The binder covered a surface of molybdenum cofactor biosynthesis protein 1, from ray-finned fish (Actinopteri), where a helical face lay beside the open edge of a β-strand. All structures and outcomes here were computed, with each design judged at its predicted interface, and none was measured.

Target sequence: MQALIMVEPKPLSKRGRASVVDVGGKLVTHHSAVARAAVRHGEKAFKLVSQNQQAKGYALTVSQIAGILAAKQTSSLIPLCHPLTLDKVNVSLQLEESGWFAAIKATCLTSGRTGVEMEALTAASVAALTFYDMCKAVTHDIVIQELKLLSKDFQQAT

Starting binder, 64 residues: MSKLTQNFGPIENPSEEDIEKMAEAAKEMAEAYIESLGLDDDALYTTASLDFDKDGMMTLTLSR

The binder's first helix lay against the target's helical stretch from Gln53 to Ile65, and the loop before it reached target Leu69 and Lys72. The binder's second strand and the following loop paired, backbone to backbone, with the target's edge from Asp87 to Leu95.

Each mutant carried swaps in the binder and was compared with the reference, the best design up to that point. The starting binder was the first reference.

## Mutant 1

Ala30Leu + Glu31Asn, both in the helix, weakened predicted binding. The binder's Ala30 had rested against target Gln53, whereas leucine met Gly57 instead. Glu31 had lain against target Gln54, which the shorter asparagine only grazed. Binder Tyr45 also lost its hydrogen bond to the target's Gly57 backbone, suggesting a disturbed fit at this end of the helix.

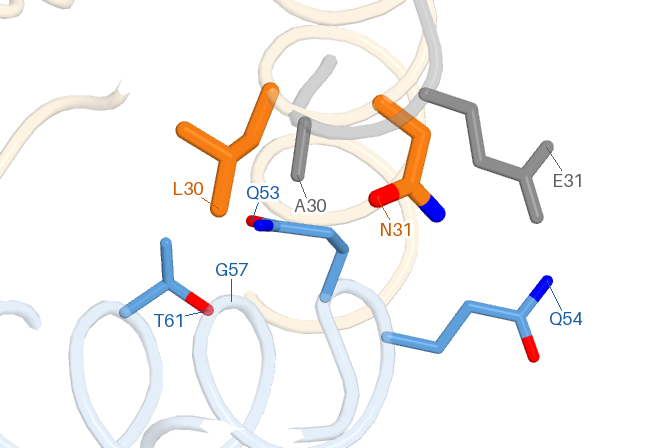
Ala30Leu + Glu31Asn near target Gln53, Gln54, Gly57 and Thr61, with the old binder overlaid on the new pose, old side chains gray, new ones orange and target residues blue. Only one of the repeated predictions is pictured each time, with dashes for its possible hydrogen bonds; a bond that most other predictions lack is treated as absent in the text.

## Mutant 2

With Thr46Leu + Leu50Asn, predicted affinity fell steeply. The model could not place the binder reliably, so new contacts were unknown. Both positions had paired with the target strand, and binder Leu50 had also nestled against target Gln64, Ile65 and Ile68. A polar amide probably suited that greasy patch poorly, though neither swap was tested alone.

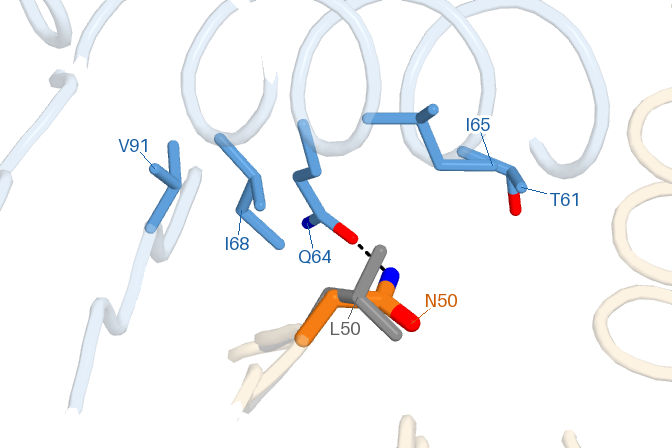
Leu50Asn with target Thr61, Gln64, Ile65, Ile68 and Val91.

## Mutant 3

Ala48Val + Leu60Phe made the binder much less likely to bind, by the model. Valine kept the backbone hydrogen bonds to target Gln64 and Leu93 but lost alanine's contact with target Leu60. The binder's own residue 60, in its third strand, stayed at the margin of the interface. Valine's branch close to the backbone may have fitted badly, but the contacts hardly explained so large a drop.

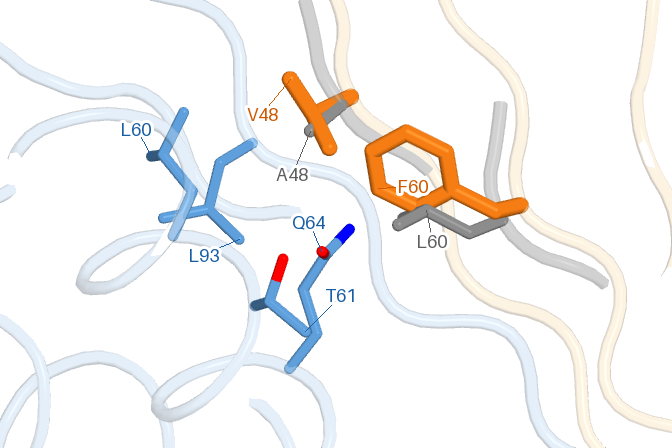
Ala48Val + Leu60Phe with target Leu60, Thr61, Gln64 and Leu93.

## Mutant 4

Glu20Leu + Ser49Phe gave far weaker predicted binding. Glu20, in the binder's helix, had hydrogen-bonded to target Tyr58, and Ser49, in its strand, to target Asn90. Neither hydrophobic side chain could make such a bond, a possible cause, but the resulting pose was too uncertain to interpret.

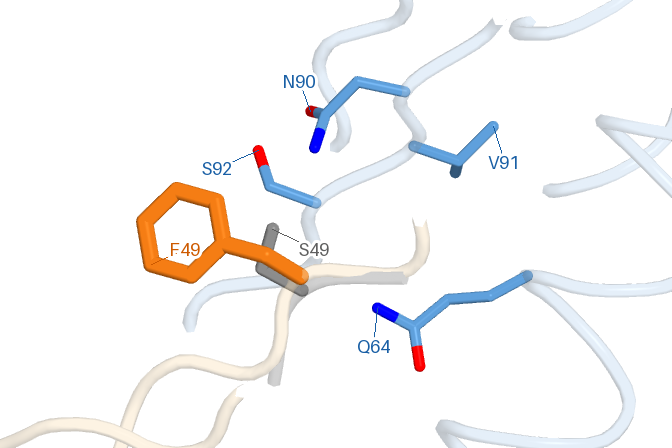
Ser49Phe with target Gln64, Asn90, Val91 and Ser92.

## Mutant 5

Lys27Val + Phe52Leu left predicted affinity about level, and the reference stayed. In the helix, valine touched target Gln53 and Gln54 where lysine had touched Gln54 and Tyr58. In the strand, leucine gave up phenylalanine's contact with target Lys72 but retained Ile68 and the backbone pairing with Val89. A smaller hydrophobic side chain apparently sufficed there.

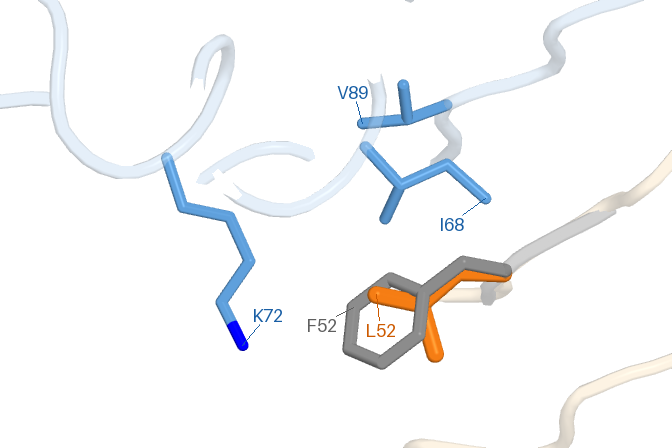
Phe52Leu with target Ile68, Lys72 and Val89.

## Mutant 6

Under Asn13Lys + Glu31Gln, the binder was far less likely to bind, by the model. Neither new residue held a lasting contact, where Asn13 had hydrogen-bonded to target Lys72 and Glu31 had touched target Gln54. The salt bridge from binder Glu12 to Lys72 vanished too. Placing a positive charge near that lysine may have repelled the loop.

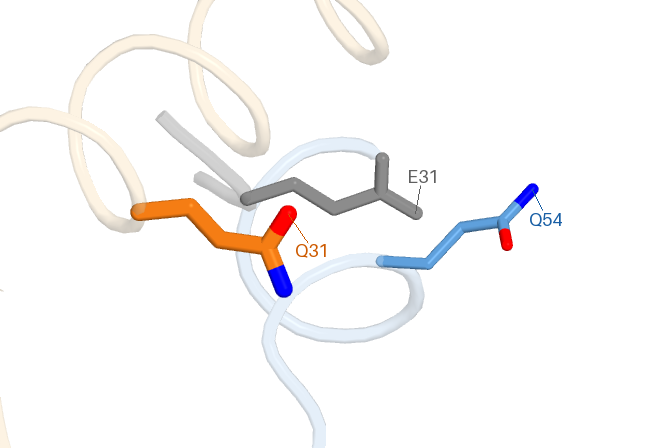
Glu31Gln with target Gln54.

## Mutant 7

Pro14Trp + Leu44Pro, both in loops, lowered predicted affinity. Tryptophan kept proline's contact with target Leu69 and added Ile68, while Pro44 touched target Gln53 as leucine had. However, binder Asn13 and Phe52 both lost hold of target Lys72. The large ring may have displaced its neighbors.

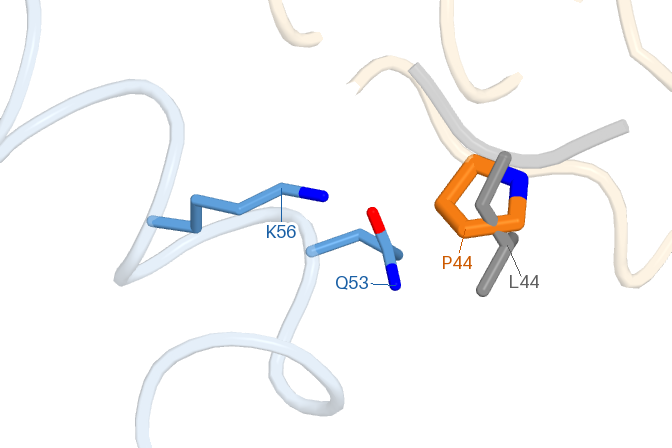
Leu44Pro with target Gln53 and Lys56.

## Mutant 8

For Ala26Thr + Tyr45Asn, predicted binding was weaker. Threonine, in the helix, stayed against target Gly57 and added a hydrogen bond to Thr61. The loop residue Tyr45 had lain against target Gln53 and Lys56 and hydrogen-bonded to the Gln53 and Gly57 backbones. Asparagine offered only a backbone hydrogen bond to target Gln94, probably a poor exchange for that anchoring ring.

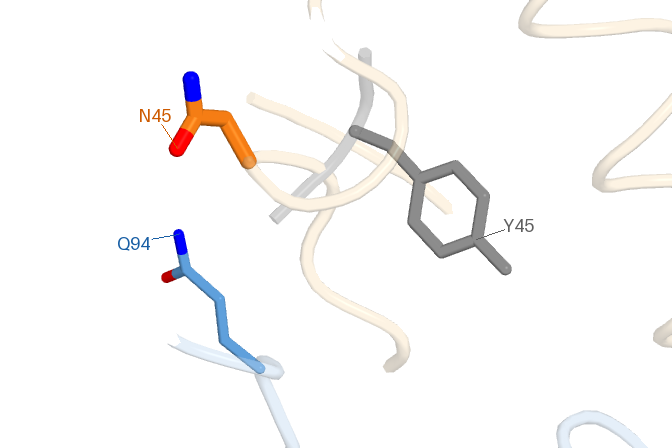
Tyr45Asn with target Gln94, the old binder overlaid on the new pose.

## Mutant 9

Glu20His + Lys54Arg made little difference to predicted binding and was not kept. Histidine preserved the hydrogen bond to target Tyr58. Arginine, in the loop after the pairing strand, retained lysine's contacts with target Asp87 and added a salt bridge to it. An exposed charge pair competes with water, which may explain the lack of gain.

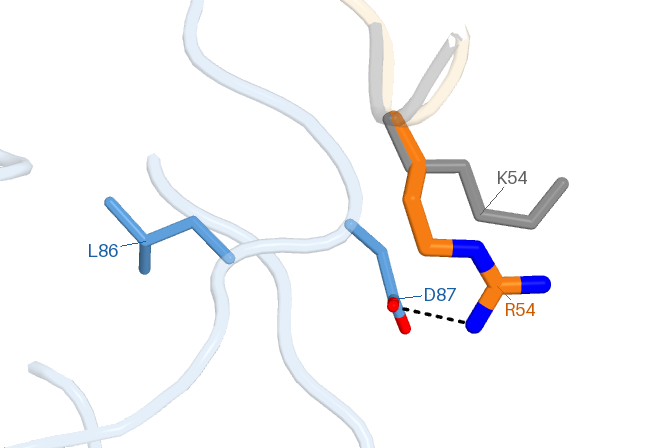
Lys54Arg with target Leu86 and Asp87.

## Mutant 10

With Ala48Gln + Asp51Glu, predicted affinity rose. Glutamine kept alanine's backbone bonds and its contact with target Leu60, and its side chain added hydrogen bonds to target Thr61 and Gln64. Glu51 reproduced aspartate's salt bridge to target Lys88 and hydrogen bond to Asn90. The long, neutral amide linking the binder's strand to the target's helix was the likelier contributor, although it was not isolated. This mutant became the reference.

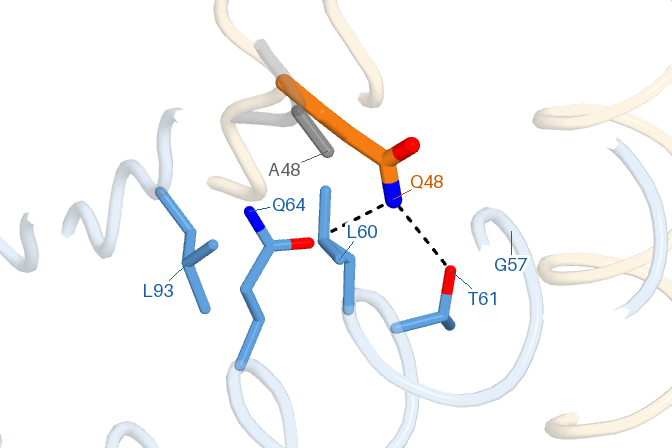
Ala48Gln with target Gly57, Leu60, Thr61, Gln64 and Leu93.

## Mutant 11

Thr46Asn + Met58Phe strengthened predicted binding. In the reference, binder Thr46 had only skimmed the target, and asparagine restored the backbone pairing with target Leu95 seen at the start. Binder Met58, in the third strand, had made no stable contact, whereas phenylalanine reached target Ile68. Better strand pairing and more hydrophobic cover could each have helped. Both swaps were carried forward into the new reference.

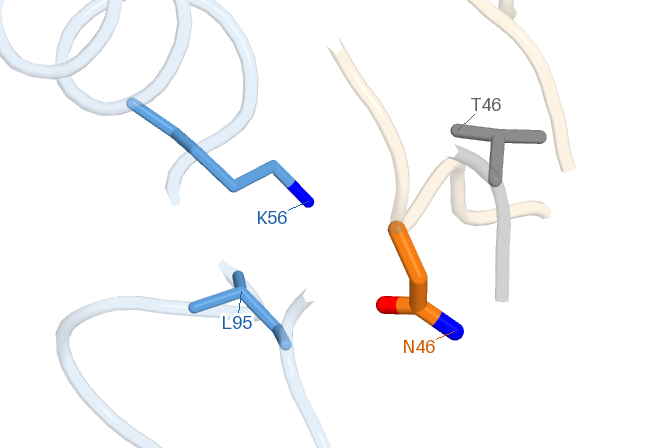
Thr46Asn with target Lys56 and Leu95.

## Mutant 12

Ser36Gln + Gly56Asp left the binder about as likely to bind, by the model, so the reference was retained. These positions, in the helix and third strand, made no persistent target contact before or after. Binder Glu12 lost its salt bridge and Asn13 its hydrogen bond to target Lys72, suggesting that these links were dispensable here.

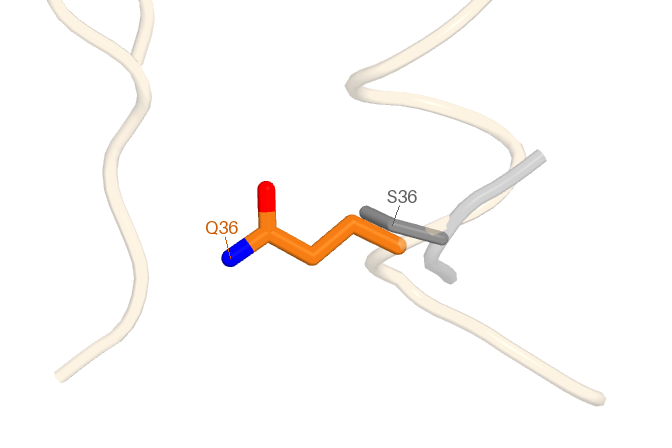
Ser36Gln, with no target residue close enough to draw.

## Mutant 13

After Pro14Trp + Tyr45Ser, predicted affinity fell sharply. Tryptophan met target Ile65 in place of Leu69, and the loop's hydrogen bonds to target Lys72 were lost. Serine replaced none of tyrosine's contacts with target Gln53, Lys56 and Gly57. As in mutant 8, a small polar residue seemed unable to stand in for the ring, though the tryptophan may have shared the blame.

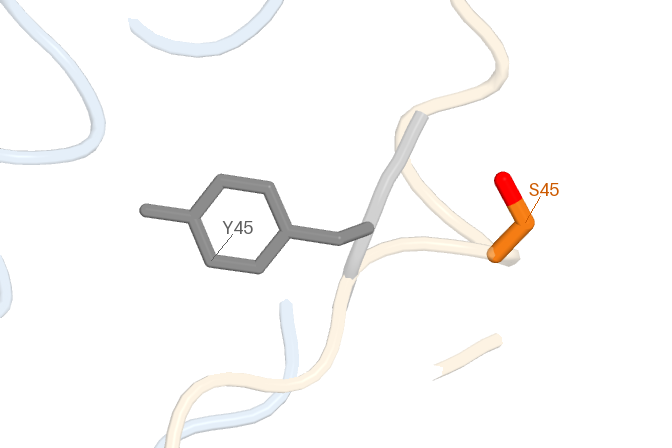
Tyr45Ser, the old binder overlaid on the new pose, with no target residue close enough to draw.

## Mutant 14

Ala23Arg + Phe58Trp made the binder less likely to bind, by the model. Tryptophan touched target Ile68 as phenylalanine had. Arginine kept alanine's contact with target Tyr58 but lost Thr61, and binder Glu20, Glu24 and Lys27 all parted from that tyrosine. A long side chain may have kept the helices from lying close.

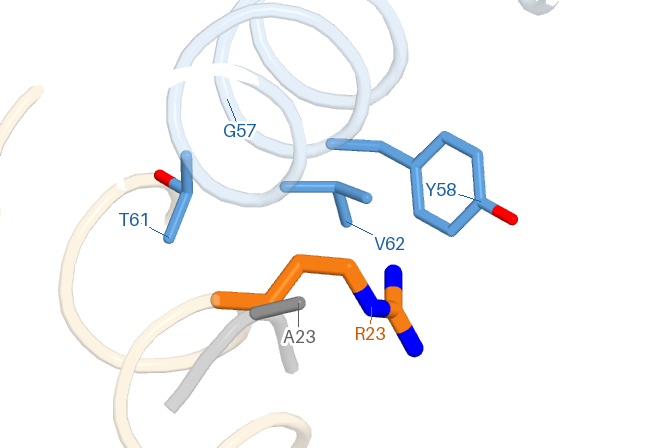
Ala23Arg with target Gly57, Tyr58, Thr61 and Val62.

## Mutant 15

Predicted binding with Pro14Ser + Ala26Asn was much weaker. Serine lost proline's contact with target Leu69, and the loop's hydrogen bonds to target Lys72 went as well. Asparagine kept alanine's contacts and added hydrogen bonds to target Gly57 and Thr61. As with threonine at this position, extra polar bonds did not rescue the mutant, perhaps because space was tight.

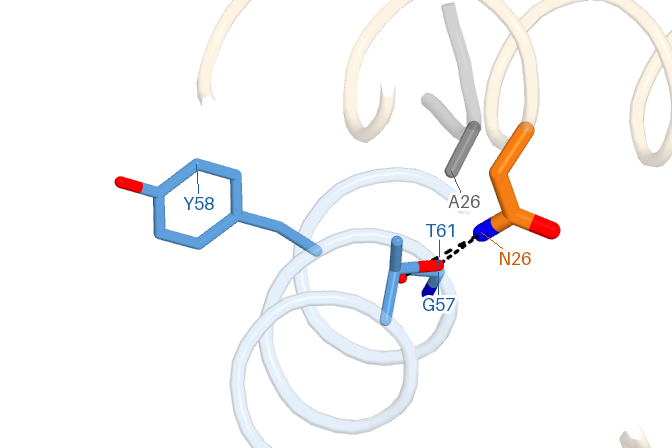
Ala26Asn with target Gly57, Tyr58 and Thr61.

## Mutant 16

Gln48Arg + Leu50Asn brought a large fall in predicted affinity. No dependable pose emerged. The swaps removed both the glutamine that bonded to target Gly57, Thr61 and Gln64 and the leucine that covered target Ile65 and Ile68. The shared Leu50Asn made this resemble mutant 2, though burying arginine's charge could also have been costly.

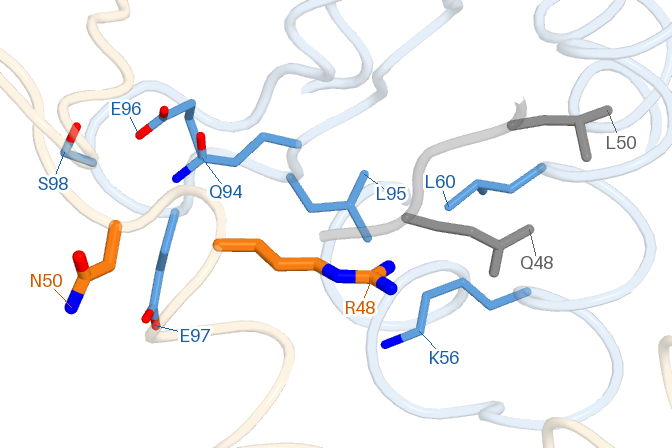
Gln48Arg + Leu50Asn overlaid on the earlier design's pose, with target Lys56, Leu60, Gln94, Leu95, Glu96, Glu97 and Ser98.

## Mutant 17

With Gln48Asp + Lys54His, the binder was much less likely to bind, by the model. Histidine retained the contacts with target Asp87. Aspartate kept the backbone bonds but lost glutamine's side-chain hydrogen bonds to target Gly57, Thr61 and Gln64. It was probably too short, and it left a charge beside the hydrophobic target Leu60.

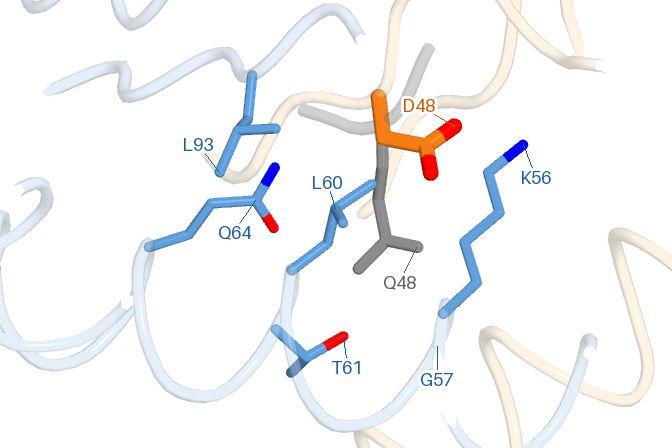
Gln48Asp with target Lys56, Gly57, Leu60, Thr61, Gln64 and Leu93.

## Mutant 18

Met22Glu + Lys54Leu greatly weakened predicted binding. Methionine, in the helix, had lain against target Ile65, while glutamate found no lasting partner. Leucine preserved the contacts with target Asp87 but, like histidine, lacked a firm positive charge. Either the lost hydrophobic contact or the lost attraction could have mattered.

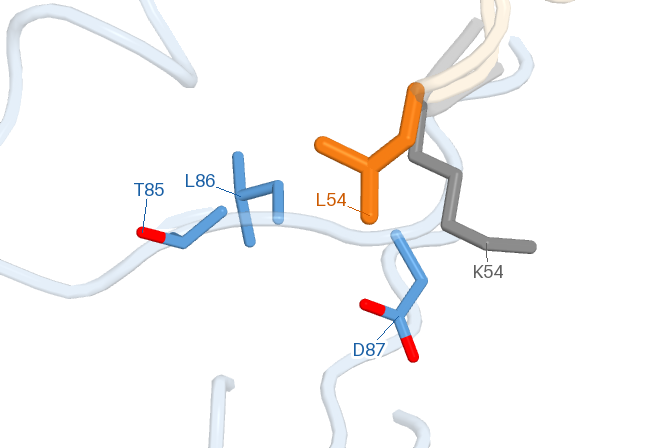
Lys54Leu with target Thr85, Leu86 and Asp87.

## What the target wanted

The best design was mutant 11, carrying Thr46Asn + Ala48Gln + Asp51Glu + Met58Phe. Its modelled interface was confident, and its predicted binding was far stronger than that of the starting binder.

Final binder: MSKLTQNFGPIENPSEEDIEKMAEAAKEMAEAYIESLGLDDDALYNTQSLEFDKDGMFTLTLSR

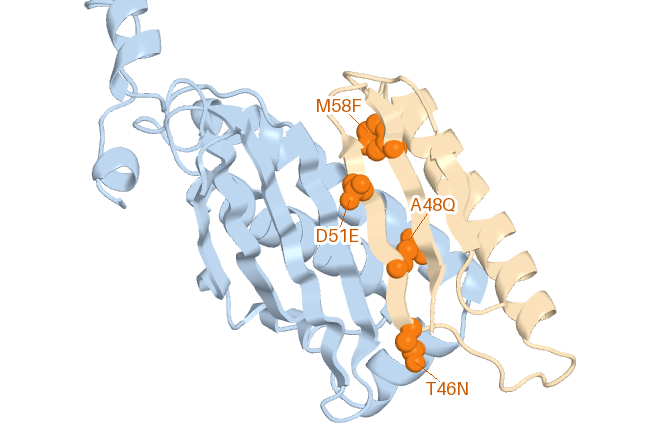
The whole final complex, with the target pale blue, the binder pale orange and side chains that differ from the start as orange spheres.

Because swaps came in pairs, preferences at single positions remained inferences. The predictions favored a binder paired along the target's strand edge through positions 46, 48, 50, 52 and 54. Hydrophobic side chains at binder positions 22, 50, 52 and 58 covered target Ile65 and Ile68, with Pro14 against Leu69. Position 48 did best with a long, neutral amide reaching target Thr61 and Gln64, and position 45 with tyrosine against target Gln53 and Lys56.

Along the binder's helix, the predictions favored alanine at 23, 26 and 30, and a hydrogen-bonding residue at 20 for target Tyr58. The best design also had an acid at 51 facing target Lys88 and a base at 54 facing target Asp87.

The predictions argued against polar replacements at binder positions 22 and 50, a charged or β-branched residue at 48, a small residue at 45, replacing Pro14, lysine at 13 near target Lys72, and extra bulk where the helices met.